Q: The target is a 1,4-dihydroxy-2-naphthoyl-CoA hydrolase of menaquinone biosynthesis, from Actinomycetota: MLRTAGTLVERMGIELVEAAPERLVATMPVAGNTQPYGLLHGGASVVLAETLGSVGAALHAGPDRVAVGVDVNATHHRAVREGTVTGTAEPLHLGRTTASYQVVVTDEAGRRVCTARITSQLRDAPPR

The starting binder is a nanobody: QVQLQESGGGLVQAGGSLRLSCAASGSSLSYYVVDWDRQAPGKQRELVATIYSGSYAQYADSVKGRFTISRDNAKNTVYLQMNSLKPEDTAVYYCNAYRLLSSSPGDEYWGQGTQVTVSS

In silico complex, binder last:
Amino acid sequence: MLRTAGTLVERMGIELVEAAPERLVATMPVAGNTQPYGLLHGGASVVLAETLGSVGAALHAGPDRVAVGVDVNATHHRAVREGTVTGTAEPLHLGRTTASYQVVVTDEAGRRVCTARITSQLRDAPPR
Amino acid sequence: QVQLQESGGGLVQAGGSLRLSCAASGSSLSYYVVDWDRQAPGKQRELVATIYSGSYAQYADSVKGRFTISRDNAKNTVYLQMNSLKPEDTAVYYCNAYRLLSSSPGDEYWGQGTQVTVSS
């Protein structure tokens, strides 16, 4: 369990609805995540994508290793003014030391809003 | 909001099998992660198996190949099939349900436990 109280995930209303190393899905409201012109902030899509890529990498790494984000790339294709967006993550590479995910953010009609690639480094967990 | 009830425990000889059930009421387990934990007398509680939303599962090394966790969303129930049981599997088994990303301390639910006793 990852506690999100007081975190960016909570503030942005990100809700994880499916979790496996091979596929993750989460939702995020547009309301509260807008840029000054009232459209979904591109950075909010990146946070959704980073969250999904990080959770996927952590599931792949298992309990004895941690995943540390090292690269985020995103391309924004379509503006969204209201409603809920959905992020869907699928692996590009699940290795021993590196995991990479593609995340596609879609609007409620399923139209592509953002395409992202998230790369994480896998390291041994520090001593407790 | 969610209430969990374990069942299926009992006394079994080594080499035998049991299937534990964790039935939920109040809300669907579809988006919940469900763990089976166990606690033997005088020992710390340990994680046995996890099933994520969908069918992805992970196991403790001590039970890999012998135990299988599964979910039936239509029955709102998670199962632990325990095969090739050993005396060291003797414990109270608990199911635990939570969302992987949780914003509230109260989003975690536990059952009351079911006893599994494996005689040699």

How does it sit?

A: Numbering each chain sequentially, the binder's CDR1 rests Tyr31 on target Val17. In CDR2, Tyr52 meets target Leu59, and Tyr56 covers target Ala20 and Pro21. CDR3 hydrogen-bonds along the target's N-terminal loop, with Leu100 and Leu101 against target Leu16. These structures, and every verdict on whether binding rises, falls or holds, are computed rather than measured.

Q: Binder Ser53, in CDR2, grazes the target strand at Val17, Glu18 and Ala19. Is the interaction likely to be reinforced by swapping serine 53 to aspartate?

A: No, likely undermined, and badly. No reliable pose emerges, perhaps because target Glu18 repels the added negative charge. The starting design remains the parent, on which the next swap is made.

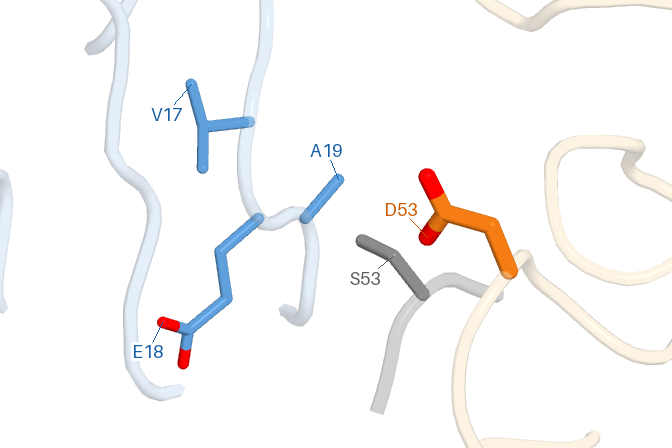
Serine 53 to aspartate near target Val17, Glu18 and Ala19, with the old side chain gray, the new one orange and target residues blue. Each close-up shows one of several predicted models, with close polar atoms joined by dashes; the description keeps to bonds found in a majority of the models.

Q: In CDR3, Ser103 hydrogen-bonds through its backbone to target Thr4 and touches target Glu10. Is the serine 103 to threonine variant a poorer binder than the parent?

A: Yes, it is predicted to be poorer, and is dropped. Its placement is uncertain; a branched side chain may fit this spot less easily.

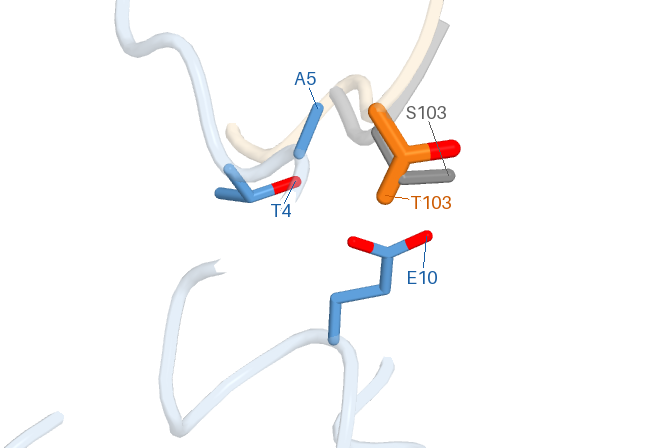
Serine 103 to threonine, with target Thr4, Ala5 and Glu10.

Q: CDR3's Leu100 and Leu101 both contact target Leu2 and Leu16, and Leu101 also meets target Thr4. Can a variant with leucine 100 to aspartate and leucine 101 to phenylalanine out-bind the parent?

A: No, it is predicted to fall far short, and the parent stays. No convincing complex forms. Charge against a hydrophobic patch, the ring's bulk, or both could be responsible.

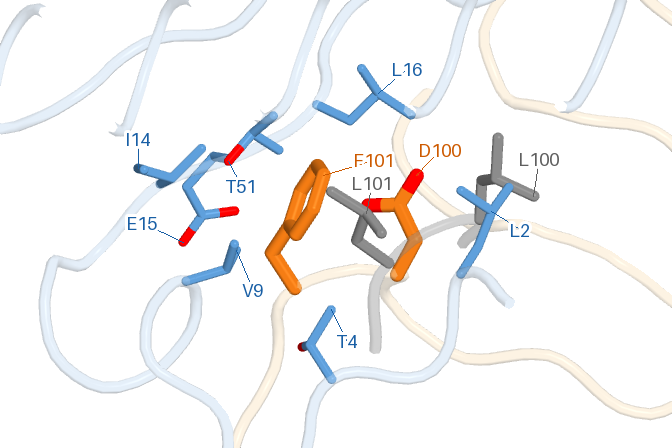
Leucine 100 to aspartate and leucine 101 to phenylalanine, with target Leu2, Val9 and Leu16.

Q: Binder Tyr31 lies on target Val17; in CDR2, Ser55 has no lasting contact and Gln58 brushes target Leu59. True or false: tyrosine 31 to arginine, serine 55 to asparagine and glutamine 58 to arginine together weaken binding.

A: False, predicted binding strengthens, and this becomes the parent. Arg31 forms a salt bridge with target Glu15, Arg58 leans on target Leu59 and hydrogen-bonds to its backbone, and Asn55 stays unengaged. Binder Ser53 gains a backbone bond to target Ala19. The arginines plausibly help, but this trial isolates neither.

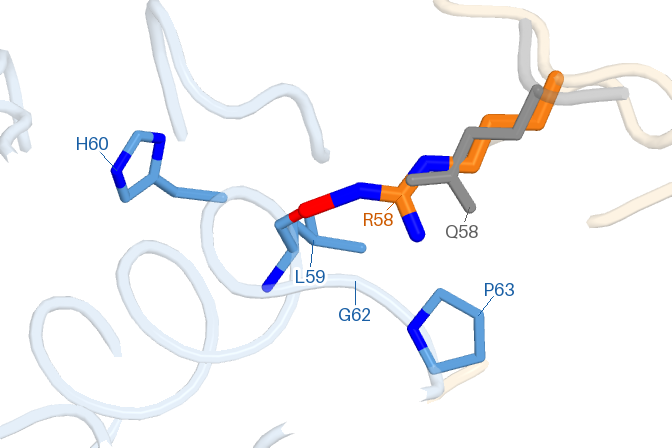
Glutamine 58 to arginine, with target Leu59, His60, Gly62 and Pro63.

Q: Binder Ser53 now hydrogen-bonds to the target backbone at Val17 and Ala19. Will serine 53 to glutamine let the binder engage more strongly?

A: Yes, more strongly by prediction, making it the new parent. Gln53 keeps the backbone bond to target Ala19 and lies along target Leu16, Val17 and Glu18, probably covering more strand without adding charge. CDR3 loses contacts with target Met1 and Leu2, while its Leu101 reaches target Val9.

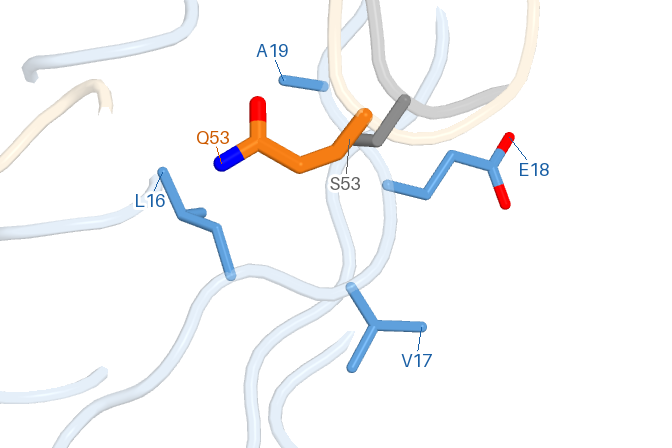
Serine 53 to glutamine, with target Leu16 through Ala19.

Q: Binder Arg58 holds target Leu59, and binder Leu100 touches target Leu16. Is the interaction likely to be reinforced by arginine 58 to asparagine with leucine 100 to tyrosine?

A: No, likely much undermined, so neither is kept. Tyr100 touches target Leu16 and Val55, but Asn58 loses hold and binder Leu101 leaves target Leu16. Asparagine may be too short, and the ring may displace its neighbour.

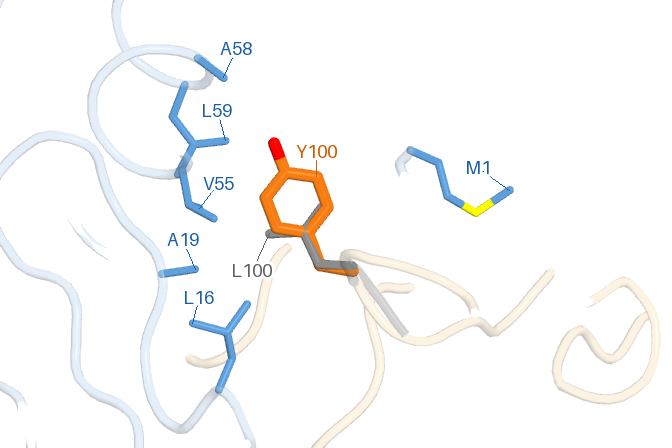
Leucine 100 to tyrosine, with target Leu16, Val55 and Leu59.

Q: CDR2's Gly54 skims target Val17, binder Leu101 nestles among target Val9, Leu16 and Thr51, and binder Ser103 hydrogen-bonds to target Thr4, Ala5 and Glu10. Do glycine 54 to asparagine, leucine 101 to phenylalanine and serine 103 to tryptophan make a poorer binder?

A: Yes, a far poorer one is predicted, and the parent stands. There is no dependable pose. All three swaps add bulk, so crowding is plausible.

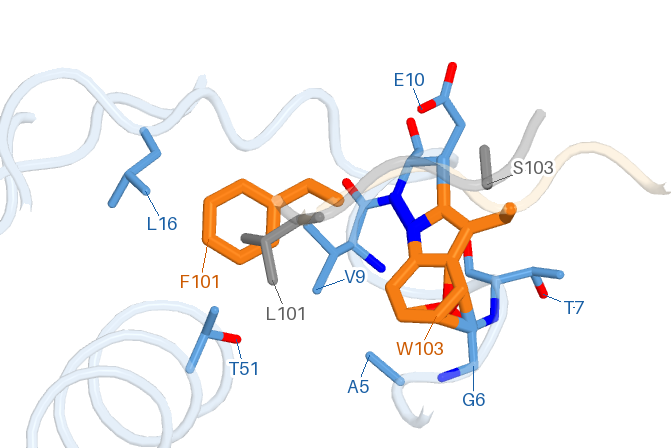
Leucine 101 to phenylalanine and serine 103 to tryptophan, with target Val9, Glu10 and Leu16.

Q: Binder Arg31 pairs with target Glu15, Gln53 lines the target strand, and Arg58 bonds to target Leu59. With arginine 31 to tryptophan, glutamine 53 to tyrosine and arginine 58 to asparagine, can the variant out-bind the parent?

A: No, its computed binding falls far short, and it is discarded. It cannot be placed with confidence. Lost polar contacts or two large rings along one strand might explain this.

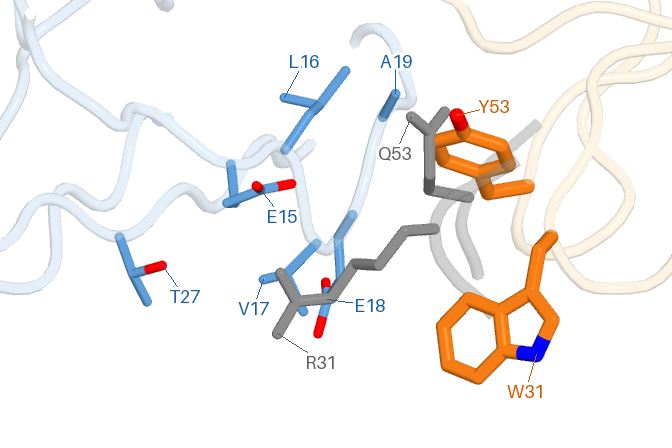
Arginine 31 to tryptophan and glutamine 53 to tyrosine, with target Glu15 through Ala19.

Q: Binder Leu101 still meets target Val9, Leu16 and Thr51. True or false: leucine 101 to isoleucine weakens binding.

A: False; predicted binding barely shifts, and the parent keeps leucine. Ile101 contacts target Val9 and Leu16 but not Thr51, suggesting that a similarly sized aliphatic group suffices.

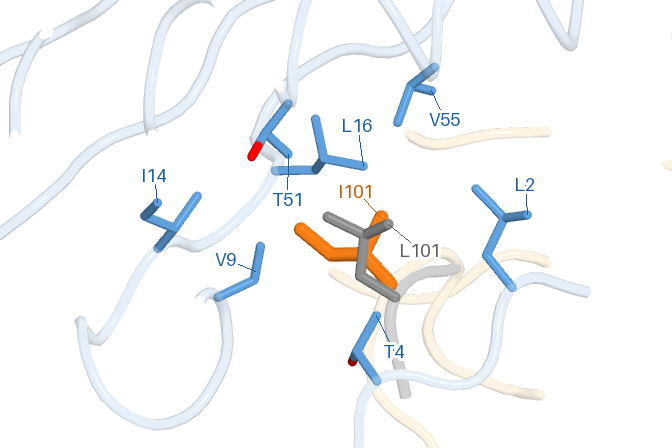
Leucine 101 to isoleucine, with target Val9, Leu16 and Thr51.

Q: Binder Gln53 spans target Leu16 to Ala19, while CDR3's Ser104 and Pro105 only skim the target's N-terminal loop. Will glutamine 53 to valine, serine 104 to leucine and proline 105 to tyrosine let the binder engage more strongly?

A: No, far less strongly as modelled, so the parent is unchanged. Val53 keeps the backbone bond but misses target Leu16, and Tyr105 finds no stable partner. Leu104 meets target Glu10, and binder Leu101 gains a backbone bond to target Leu2. Valine's shorter reach or the loss of proline's rigidity may outweigh those gains.

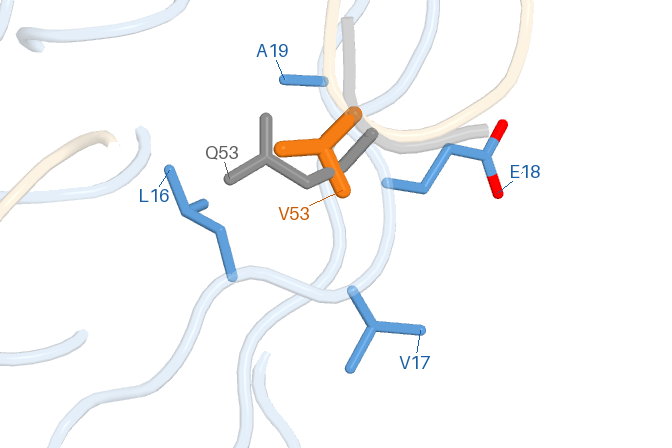
Glutamine 53 to valine, with target Leu16 through Ala19.

Q: Binder Arg31 has its salt bridge to target Glu15 and rests on target Val17. Is the interaction likely to be reinforced by reverting arginine 31 to tyrosine?

A: No, likely left as is, and arginine stays. Tyr31 lies against both residues, and binder Tyr98 regains target Met1. The salt bridge seems dispensable, so the earlier triple swap may owe more to its other changes.

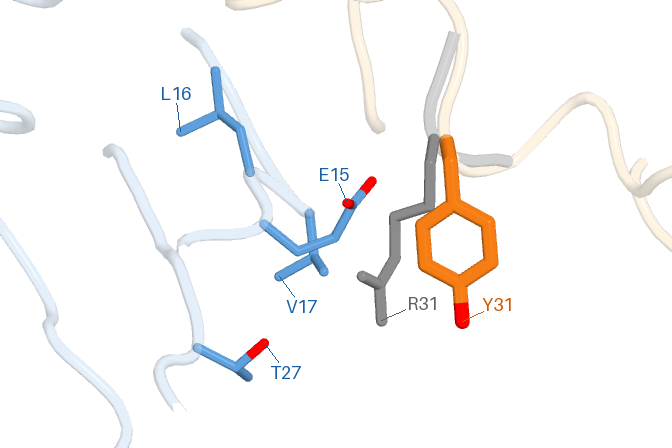
Arginine 31 to tyrosine, with target Glu15 and Val17.

Q: Binder Tyr56 covers target Ala20 and Pro21, where the strand becomes a loop. Is the tyrosine 56 to histidine variant a poorer binder?

A: Yes, it is expected to be poorer, so tyrosine remains. His56 touches the same residues, so contacts alone don't explain the loss. A smaller, more polar ring may cover them less well.

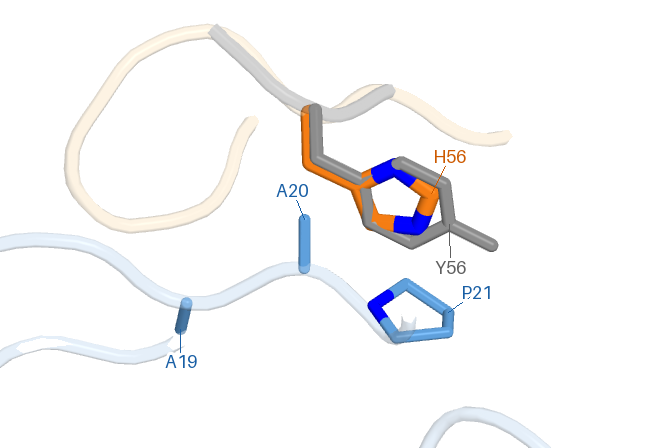
Tyrosine 56 to histidine, with target Ala19, Ala20 and Pro21.

Q: Binder Tyr52 sits against target Ala19 and Leu59, Ser103 bonds to target Thr4, Ala5 and Glu10, and Pro105 grazes target Leu2 and Arg3. Can a variant with tyrosine 52 to arginine, serine 103 to asparagine and proline 105 to glycine out-bind the parent?

A: No, it falls far short in prediction and is set aside. Without a trustworthy pose, the possible causes include charge on a nonpolar patch, crowding at position 103 and a floppier CDR3.

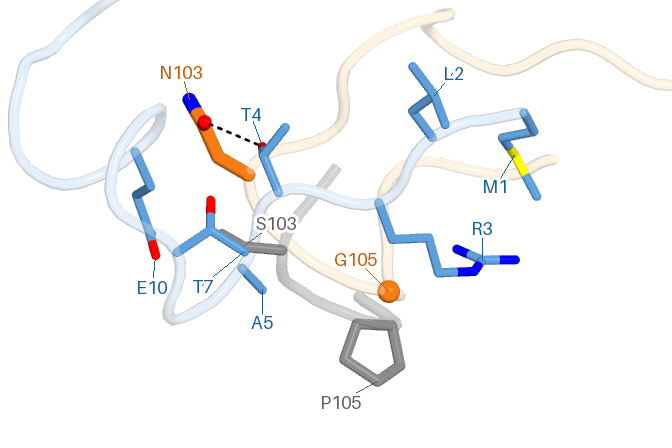
Serine 103 to asparagine and proline 105 to glycine, with target Arg3, Thr4 and Glu10.

Q: Binder Arg31 and Gln53 together cover target Glu15 through Ala19. True or false: arginine 31 to asparagine with glutamine 53 to tryptophan weakens binding.

A: True, predicted binding becomes much weaker, and both swaps are dropped. No clear binding mode appears. Tryptophan may be too bulky here, though asparagine's shorter reach could also matter.

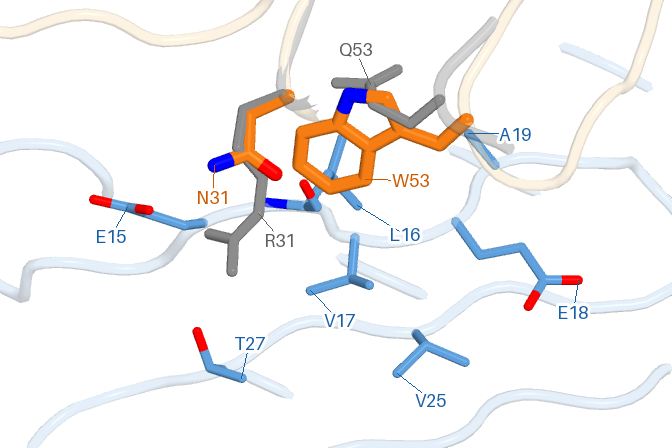
Arginine 31 to asparagine and glutamine 53 to tryptophan, laid onto the parent's pose beside target Glu15 through Ala19.

Q: Binder Leu101 touches target Val9, Leu16 and Thr51, while CDR3's Glu108 now has no consistent contact. Will leucine 101 to isoleucine with glutamate 108 to asparagine let the binder engage more strongly?

A: Yes, stronger binding is predicted, and both carry forward. Ile101 meets target Val9 and Leu16, while Asn108 remains unengaged. Since isoleucine alone tied with this parent, the gain probably needs Asn108. Its contacts don't show why, though shedding negative charge might suit a site rich in glutamates.

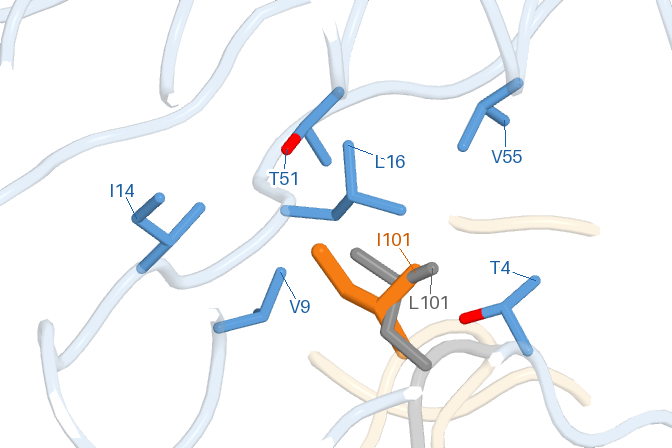
Leucine 101 to isoleucine, with target Val9, Ile14 and Leu16.

Q: Which design is best overall?

A: That last one, predicted to bind far better than the start, with a confidently modelled interface. It carries Arg31, Gln53, Asn55, Arg58, Ile101 and Asn108: QVQLQESGGGLVQAGGSLRLSCAASGSSLSRYVVDWDRQAPGKQRELVATIYQGNYARYADSVKGRFTISRDNAKNTVYLQMNSLKPEDTAVYYCNAYRLISSSPGDNYWGQGTQVTVSS

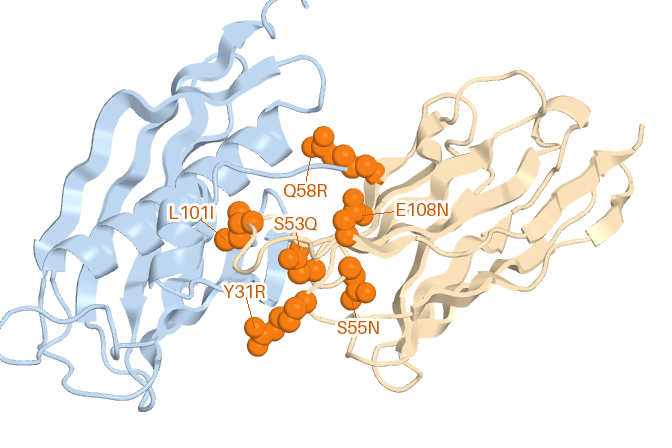
The final complex, with the target pale blue, the binder pale orange and side chains that differ from the start as orange spheres.

Q: What does this target want from a binder?

A: The predictions favor covering its strand from Glu15 to Ala20 and the nonpolar surface nearby. In CDR2, that means neutral glutamine at 53 along the strand and tyrosine at 56 over target Ala20 and Pro21. Binder Tyr52 and Arg58 hold target Leu59, though neither is varied alone. In CDR1, position 31 takes arginine or tyrosine.

In CDR3, they favor leucine at 100 against target Leu16, leucine or isoleucine at 101 against target Val9 and Leu16, small serine at 103, and asparagine over glutamate at 108. In the final model, binder Arg99 also pairs with target Glu15, and binder Ser102 hydrogen-bonds to target Arg3.

They disfavor aspartate at binder position 53, histidine at 56 and threonine at 103. Aromatic rings at 53, 100, 101 or 103 also look risky, although that evidence comes only from combined swaps.